The binder covered a patch of strands and adjoining loops on the GldM C-terminal domain-containing protein, a gliding motility-associated protein from Flavobacterium. All structures and binding effects described here were predicted by computation, and none was measured.

Target sequence: MKNVSRKYLLLICFISILCQSQEIIKRQGFAVSVNAKFLEASMTKEEFKTATFGVHSFYPEMVGRVGLKGFTVKYTGQKEIVIKGNKLTDVALRGLSKLKRGDQITIYDAISKPDGNYLVEIRYPMIITIL

Starting 66-residue minibinder: MKPYYLIVFYDKDGDNSDSVQILAEKYESMSEKEQDEYIEKDLKEFVKDYGLDPNEEYDYKVYRAN

Modelled complex:
Amino acid sequence: MKNVSRKYLLLICFISILCQSQEIIKRQGFAVSVNAKFLEASMTKEEFKTATFGVHSFYPEMVGRVGLKGFTVKYTGQKEIVIKGNKLTDVALRGLSKLKRGDQITIYDAISKPDGNYLVEIRYPMIITIL
Amino acid sequence: MKPYYLIVFYDKDGDNSDSVQILAEKYESMSEKEQDEYIEKDLKEFVKDYGLDPNEEYDYKVYRAN
């Protein structure tokens, strides 16, 4: 016969485990940024070629540093290109060279590094029109 | 949304980057020395958090946005 204390202790341990698993907080107010612009922008191919990729937070008071570990780039008329890290690959640079004025770059599926107890989701894509 | 600065830290290989935001009002109220110290502190934390070589120089970009 199990001791009543053991049952209570096991229940407390189970509740504690569930509480700890809820410490990761999903955050939704983030957009990928290109030279600190987000959502929609226009720029030349040269500006995009040398751009700095980052993360914009719509609620900056709630976060510290937010990491960018990767994203997907889609050029008009081309297959998507998955980028790990924050630097355009040779494939992405070659695809960029083919774009013309008025073509678009869409950036999406950005991947973040967790910030402590937070799981950051970079939900908002960016659309860039080539000048 | 109120104006802010976006500061992006990155390593040279492009493997890692962090973004941090600070309200423009707060950042601009700092002296130049205080601004440099603020950025240096965050840069050191970036280097430590990603296990980067602390003897290397790392670039960052500062943007005033919105």

The binder's second strand paired with the target backbone, Ser17 with target Leu68 and Ser19 with target Val66. Binder Asp18, Glu45 and Asp49 formed salt bridges with target Arg65, while the first and third strands lay over target Asn35, Ala36, Thr52 and His56. Each design was compared with its parent sequence, the best found up to that point.

Design 1 changed valine 20 to leucine and tyrosine 63 to phenylalanine. Val20 had rested against target Arg65, and third-strand Tyr63 had hydrogen-bonded to target Asn35 and Thr52. The result was a better predicted binder and became the parent sequence. Phe63 packed against target Asn35, Ala36 and Thr52 without those bonds, suggesting they were dispensable. Leu20 stayed on target Arg65, which gained a salt bridge from binder Asp42.

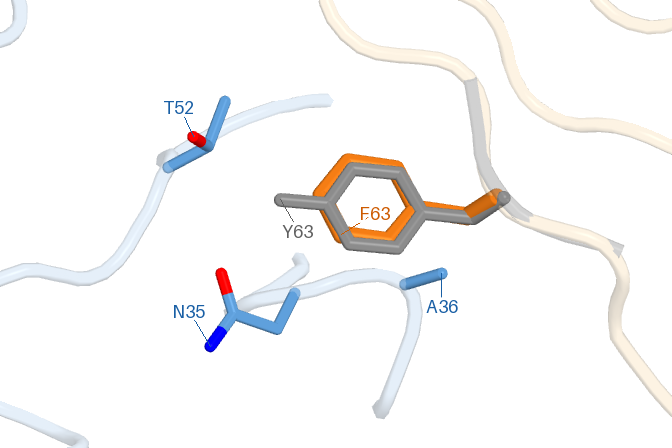
Tyrosine 63 to phenylalanine, with the old side chain gray, the new one orange, and target Asn35, Ala36 and Thr52 blue. Each close-up shows one of several predicted models, with close polar atoms joined by dashes; the text goes by what most predictions agree on, which may be fewer bonds.

In design 2, glutamate 45 to tyrosine altered a second-helix partner of target Arg65, and phenylalanine 63 to tyrosine altered the ring covering target Asn35, Ala36 and Thr52. This was a poorer predicted binder. Tyr63 regained its hydrogen bonds, but neutral Tyr45 only grazed the arginine, so the lost charge pairing may have contributed.

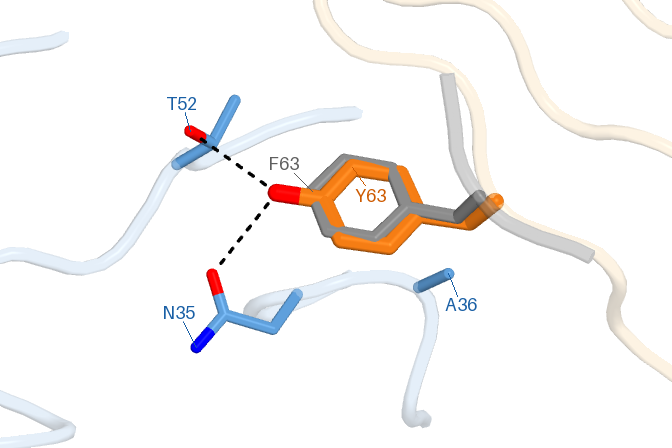
Phenylalanine 63 to tyrosine beside target Asn35, Ala36 and Thr52.

Design 3 combined tyrosine 4 to phenylalanine, lysine 12 to arginine and phenylalanine 63 to tyrosine. First-strand Tyr4 had hydrogen-bonded to target His56, loop residue Lys12 had brushed target Lys87, and Phe63 had covered the target's Ala36 patch. A much poorer predicted binder resulted. Arg12 remained peripheral and Tyr63 recovered its bonds. Phe4 lay against target Phe38 and His56 but lacked the hydroxyl that had bonded the histidine, a plausible cost.

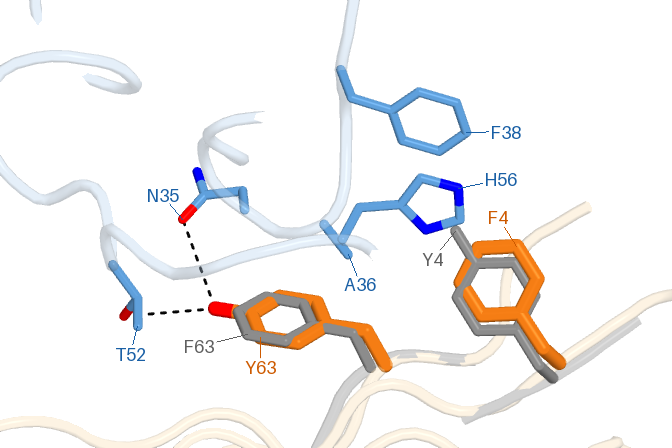
Phenylalanine 63 to tyrosine and tyrosine 4 to phenylalanine, with target Asn35, Ala36, Phe38, Thr52 and His56.

Design 4 carried valine 8 to leucine, glutamate 45 to asparagine and tyrosine 50 to histidine, at positions that had contacted target Thr52, Arg65 and Lys113, respectively. It was a far poorer predicted binder. Leu8 still met the threonine, but Asn45 and His50 hardly reached the target. Binder positions 42 and 45 both lost their salt bridges, which probably accounted for part of the decline.

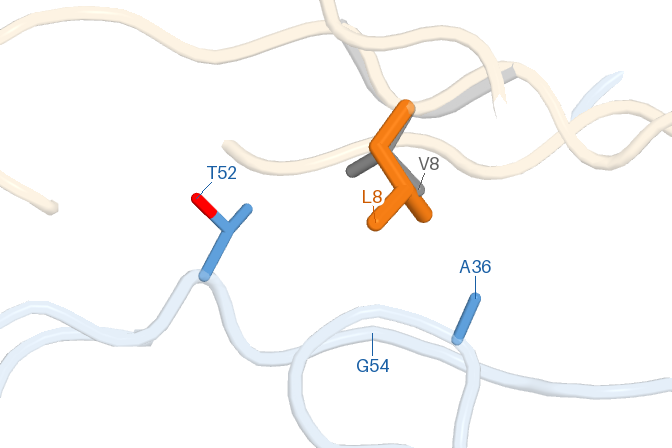
Valine 8 to leucine near target Ala36, Thr52 and Gly54, with the old binder superimposed on the new pose.

Design 5 introduced leucine 6 to glutamate, phenylalanine 9 to leucine and lysine 12 to methionine. On the first strand, Leu6 had touched target Ala36 and Phe9 target Arg65, while Lys12 had skimmed target Lys87. The design was a better predicted binder, and all three mutations were carried forward. Glu6 kept the alanine contact and hydrogen-bonded to target Ser33, Met12 made a backbone hydrogen bond to target Lys87, and Leu9 largely left the arginine. Binder Asp18 also bonded to the backbone of target Gly67. The added polar contacts may have outweighed the lost aromatic packing.

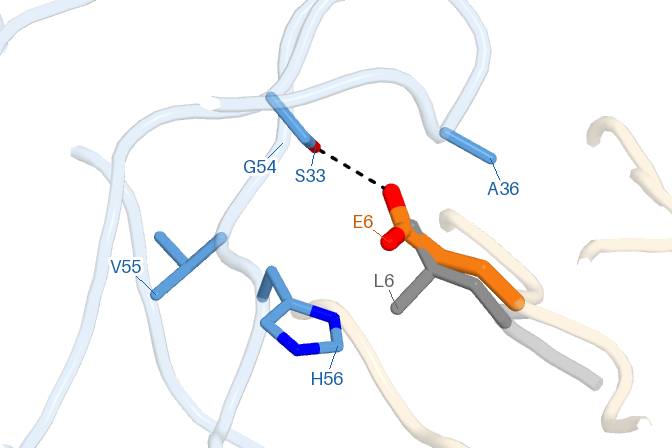
Leucine 6 to glutamate among target Ser33, Ala36, Gly54, Val55 and His56.

Design 6 paired serine 19 to glutamate with alanine 65 to asparagine. Ser19 had bonded to the backbones of target Val55 and Val66, whereas binder Ala65 had scarcely met target Ala36. The outcome was a much poorer predicted binder that could not be placed reliably on the target. A long, charged side chain probably did not fit the serine's space, although the mutations were not tested separately.

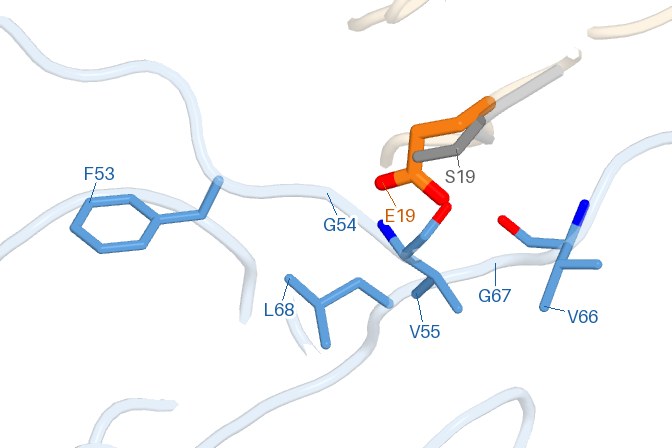
Serine 19 to glutamate, overlaid on the parent's pose, with target Phe53, Val55, Val66 and Leu68.

Design 7 changed glutamate 6 to arginine and phenylalanine 63 to asparagine. Both old residues had touched target Ala36, and Glu6 had bonded to target Ser33. This was a far poorer predicted binder, with no dependable binding geometry. New contacts could not be assigned, but reversing a charge and removing a ring may together have disrupted this patch.

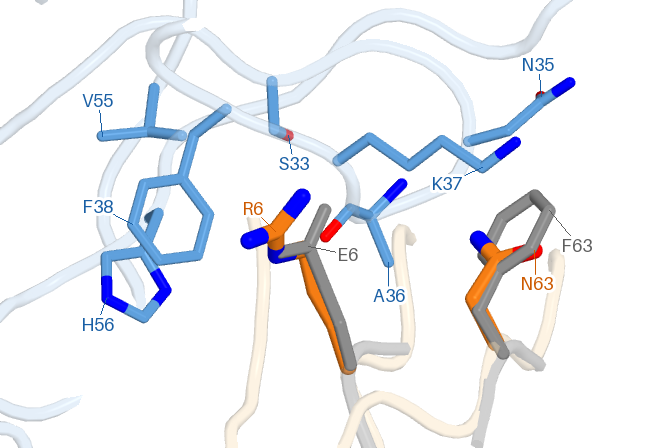
Glutamate 6 to arginine and phenylalanine 63 to asparagine, overlaid on the parent's pose, near target Ser33, Asn35, Ala36 and His56.

In design 8, leucine 20 to proline and glutamate 45 to aspartate replaced residues that had both contacted target Arg65. They yielded a poorer predicted binder. Pro20 still touched the arginine, but the shorter Asp45 made no salt bridge, and binder Ser17 lost its backbone pairing with target Leu68. Proline, which lacks an amide hydrogen, may have distorted the second strand.

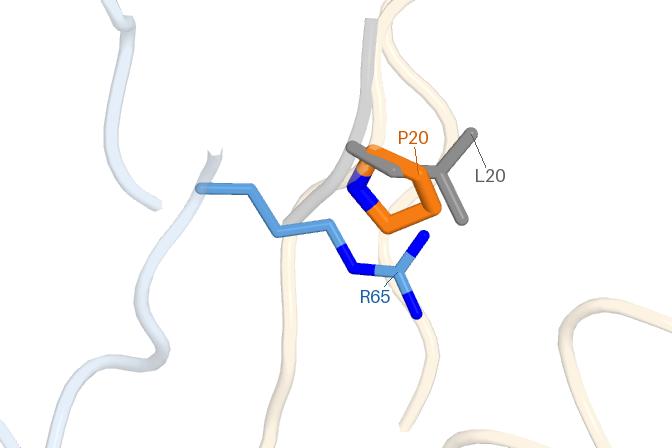
Leucine 20 to proline beside target Arg65.

Design 9 comprised tyrosine 4 to tryptophan and phenylalanine 46 to histidine. Tyr4 had bonded to target His56, and helical Phe46 had lightly touched target Arg65. The pair made a much poorer predicted binder. Trp4 packed against target Phe38 and His56, and His46 against the arginine. As with Phe4, the hydrogen bond to the histidine was missing, a possible cause alongside lost bonds from binder Asp15 and Ser17.

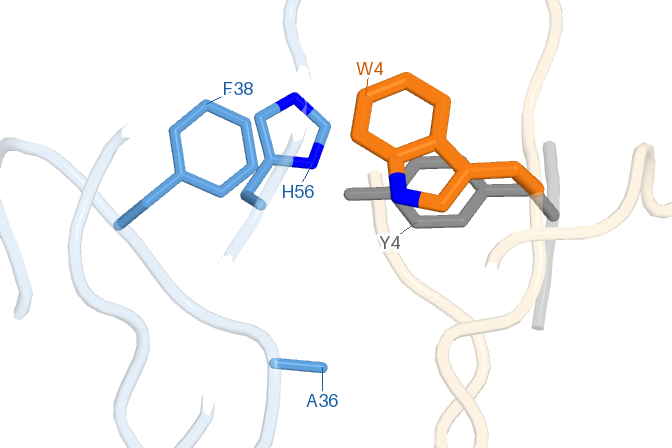
Tyrosine 4 to tryptophan with target Ala36, Phe38 and His56.

Design 10 combined asparagine 16 to glutamate, serine 17 to tyrosine and phenylalanine 63 to tyrosine. Asn16 had bonded to target Lys69 and Ser17 to target Leu68 and Asn86, while Phe63 had lain over target Ala36. It proved a far poorer predicted binder, and its position on the target was uncertain. A bulky ring at position 17 may have crowded the paired backbones.

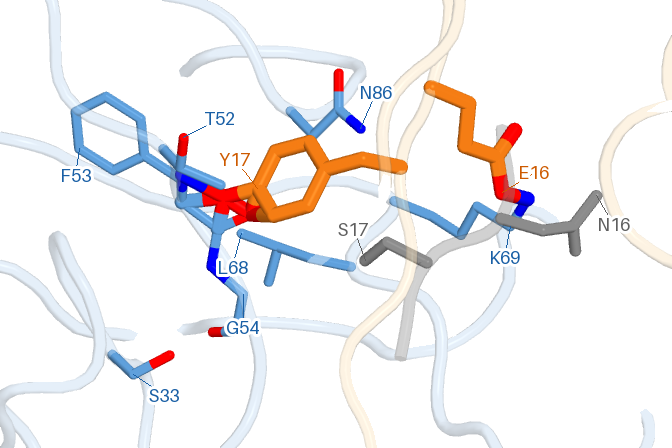
Serine 17 to tyrosine and asparagine 16 to glutamate near target Phe53, Leu68, Lys69 and Asn86.

Design 11 introduced leucine 9 to threonine, aspartate 15 to glutamate and leucine 20 to glutamate. Leu9 had grazed target Arg65, Leu20 had leaned on it, and Asp15 had made a backbone hydrogen bond to target Lys69. Predicted binding was essentially unchanged, and the parent sequence was retained. Thr9 had no stable target contact, while Glu15 and Glu20 preserved their predecessors' interactions, which may explain the tolerance.

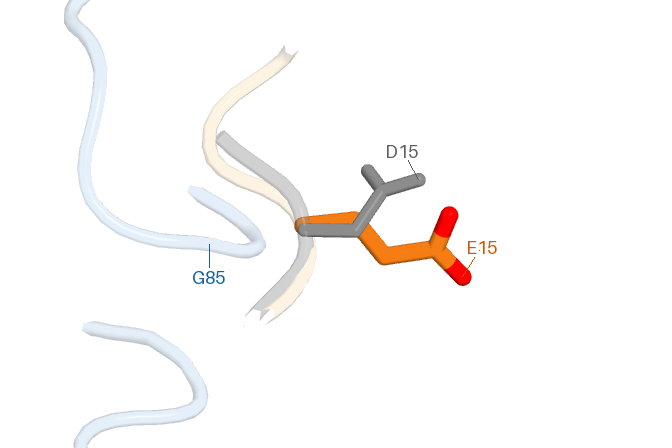
Aspartate 15 to glutamate beside target Gly85.

Design 12 changed tyrosine 10 to serine and phenylalanine 46 to methionine. The old residues had made only glancing contact with target Asn86 and Arg65, respectively. A better predicted binder emerged and became the parent sequence. Both new residues remained marginal to the interface, binder Tyr50 moved from target Lys113 to Lys69, and binder Asp15 lost its bond to the latter. These contacts did not clearly explain the gain.

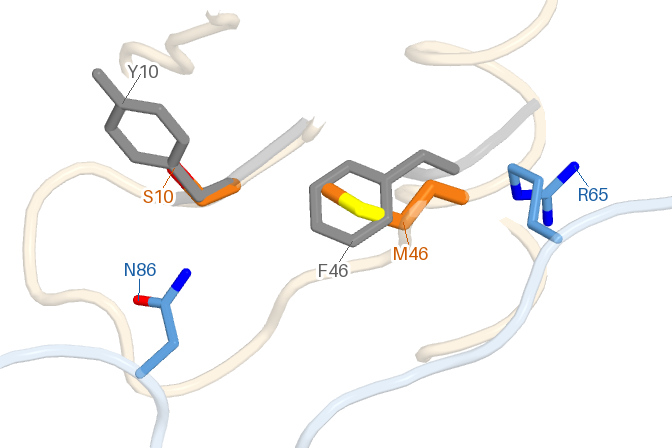
Tyrosine 10 to serine and phenylalanine 46 to methionine, with target Arg65 and Asn86.

Design 13 joined tyrosine 4 to histidine with glutamine 21 to leucine. Tyr4 had bonded to target His56, while second-strand Gln21 had bonded to the backbone of target Ser57 and touched target Met62. This was a poorer predicted binder. His4 kept a hydrogen bond to the target histidine. Leu21 gained backbone pairing with target Gly64, but its nonpolar side chain could not bond to target Ser57, which may have been the greater effect.

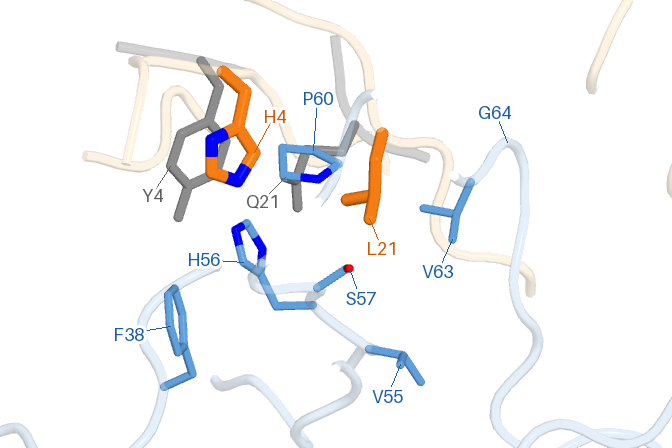
Glutamine 21 to leucine and tyrosine 4 to histidine near target His56, Ser57, Pro60 and Gly64.

Design 14 carried aspartate 18 to glycine, methionine 46 to phenylalanine and phenylalanine 63 to leucine. Asp18 had engaged target Arg65 and Gly67, Met46 had brushed the arginine, and Phe63 had covered target Asn35, Ala36 and Thr52. The combination gave a poorer predicted binder. Leu63 held the same patch and Phe46 packed against the arginine, but binder positions 18 and 45 both lost their salt bridges, a likely source of the decline.

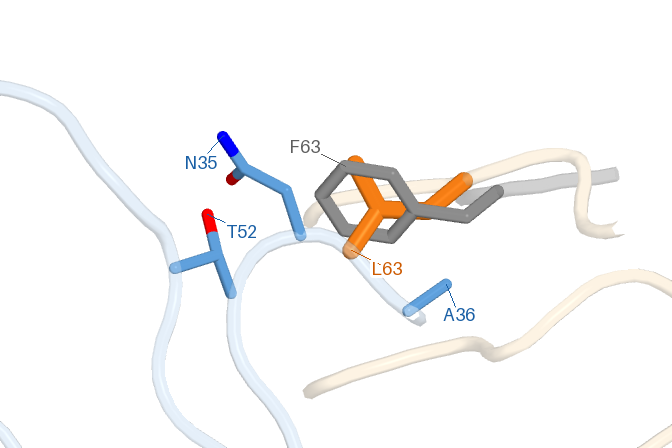
Phenylalanine 63 to leucine against target Asn35, Ala36 and Thr52.

In design 15, valine 8 to tyrosine and phenylalanine 63 to alanine replaced residues that had both rested on target Thr52. The product was a much poorer predicted binder. Tyr8 bonded to target Ser33 and the Ala36 backbone, but Ala63 reached only target Asn35, and binder Ser17 lost its pairing with target Leu68. The large tyrosine may have displaced the second strand while alanine left its patch uncovered.

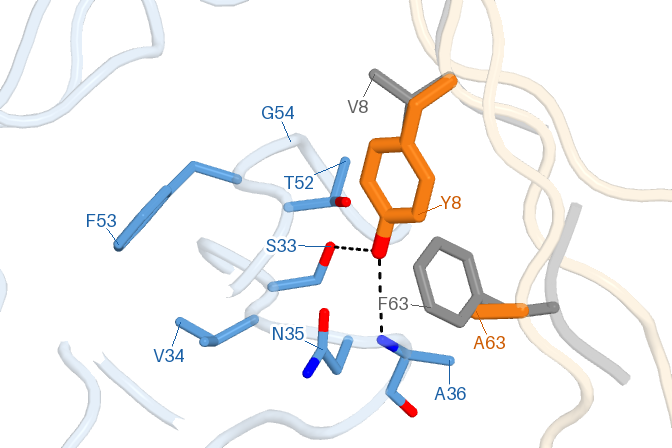
Valine 8 to tyrosine and phenylalanine 63 to alanine among target Ser33, Asn35, Ala36, Thr52 and Phe53.

Design 16 combined aspartate 15 to asparagine, aspartate 18 to valine and glutamine 21 to leucine. Asp15 had skimmed target Lys69 and Gly85, Asp18 had engaged target Arg65 and Gly67, and Gln21 had bonded to target Ser57. It was a far poorer predicted binder. Asn15 stayed peripheral, Val18 merely packed against the arginine, and Leu21 again paired with target Gly64. Losing polar side-chain interactions at both strand positions was the probable cost.

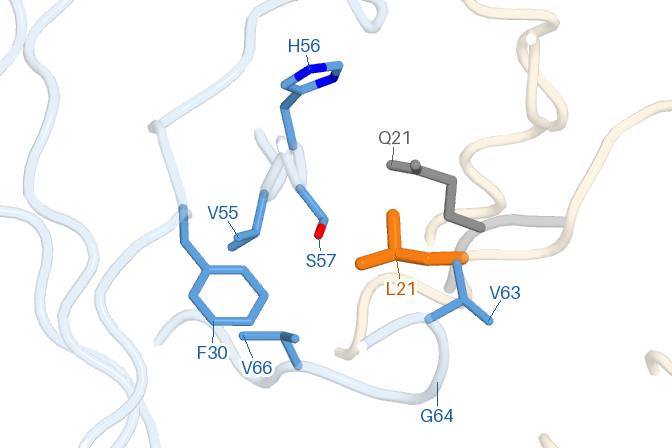
Glutamine 21 to leucine near target Val55, His56, Ser57 and Gly64.

Design 12 was the best overall, a far better predicted binder than the starting sequence, with a confidently modelled interface. It differed from the start by Glu6, Leu9, Ser10, Met12, Leu20, Met46 and Phe63.

Final sequence: MKPYYEIVLSDMDGDNSDSLQILAEKYESMSEKEQDEYIEKDLKEMVKDYGLDPNEEYDYKVFRAN

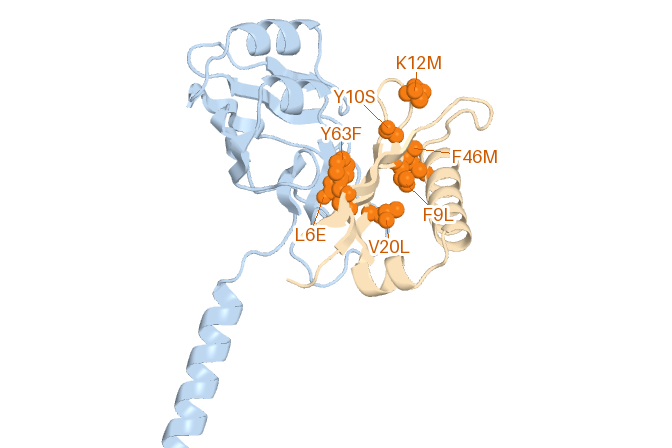
The final complex, with the target pale blue, the binder pale orange, and side chains that differ from the start as orange spheres.

Because mutations were always made in combination, preferences at single positions remained inferences. The predictions favored a binder strand paired with target Val66 and Leu68, bearing small serines at positions 17 and 19 and a glutamine at 21 to reach the backbone of target Ser57. Around target Arg65 they favored the acidic binder residues Asp18, Asp42, Glu45 and Asp49, with glutamate's length at 45 and either leucine or glutamate at 20. On the neighbouring surface they favored binder Tyr4 bonding to target His56, Glu6 bonding to target Ser33, a compact Val8 on target Thr52, and Phe63 over target Asn35, Ala36 and Thr52. They argued against bulk at binder positions 8, 17 and 19, proline in the paired strand, loss of the acids at 18 or 45, rings at 4 that gave up the histidine bond, and small or polar replacements at 63.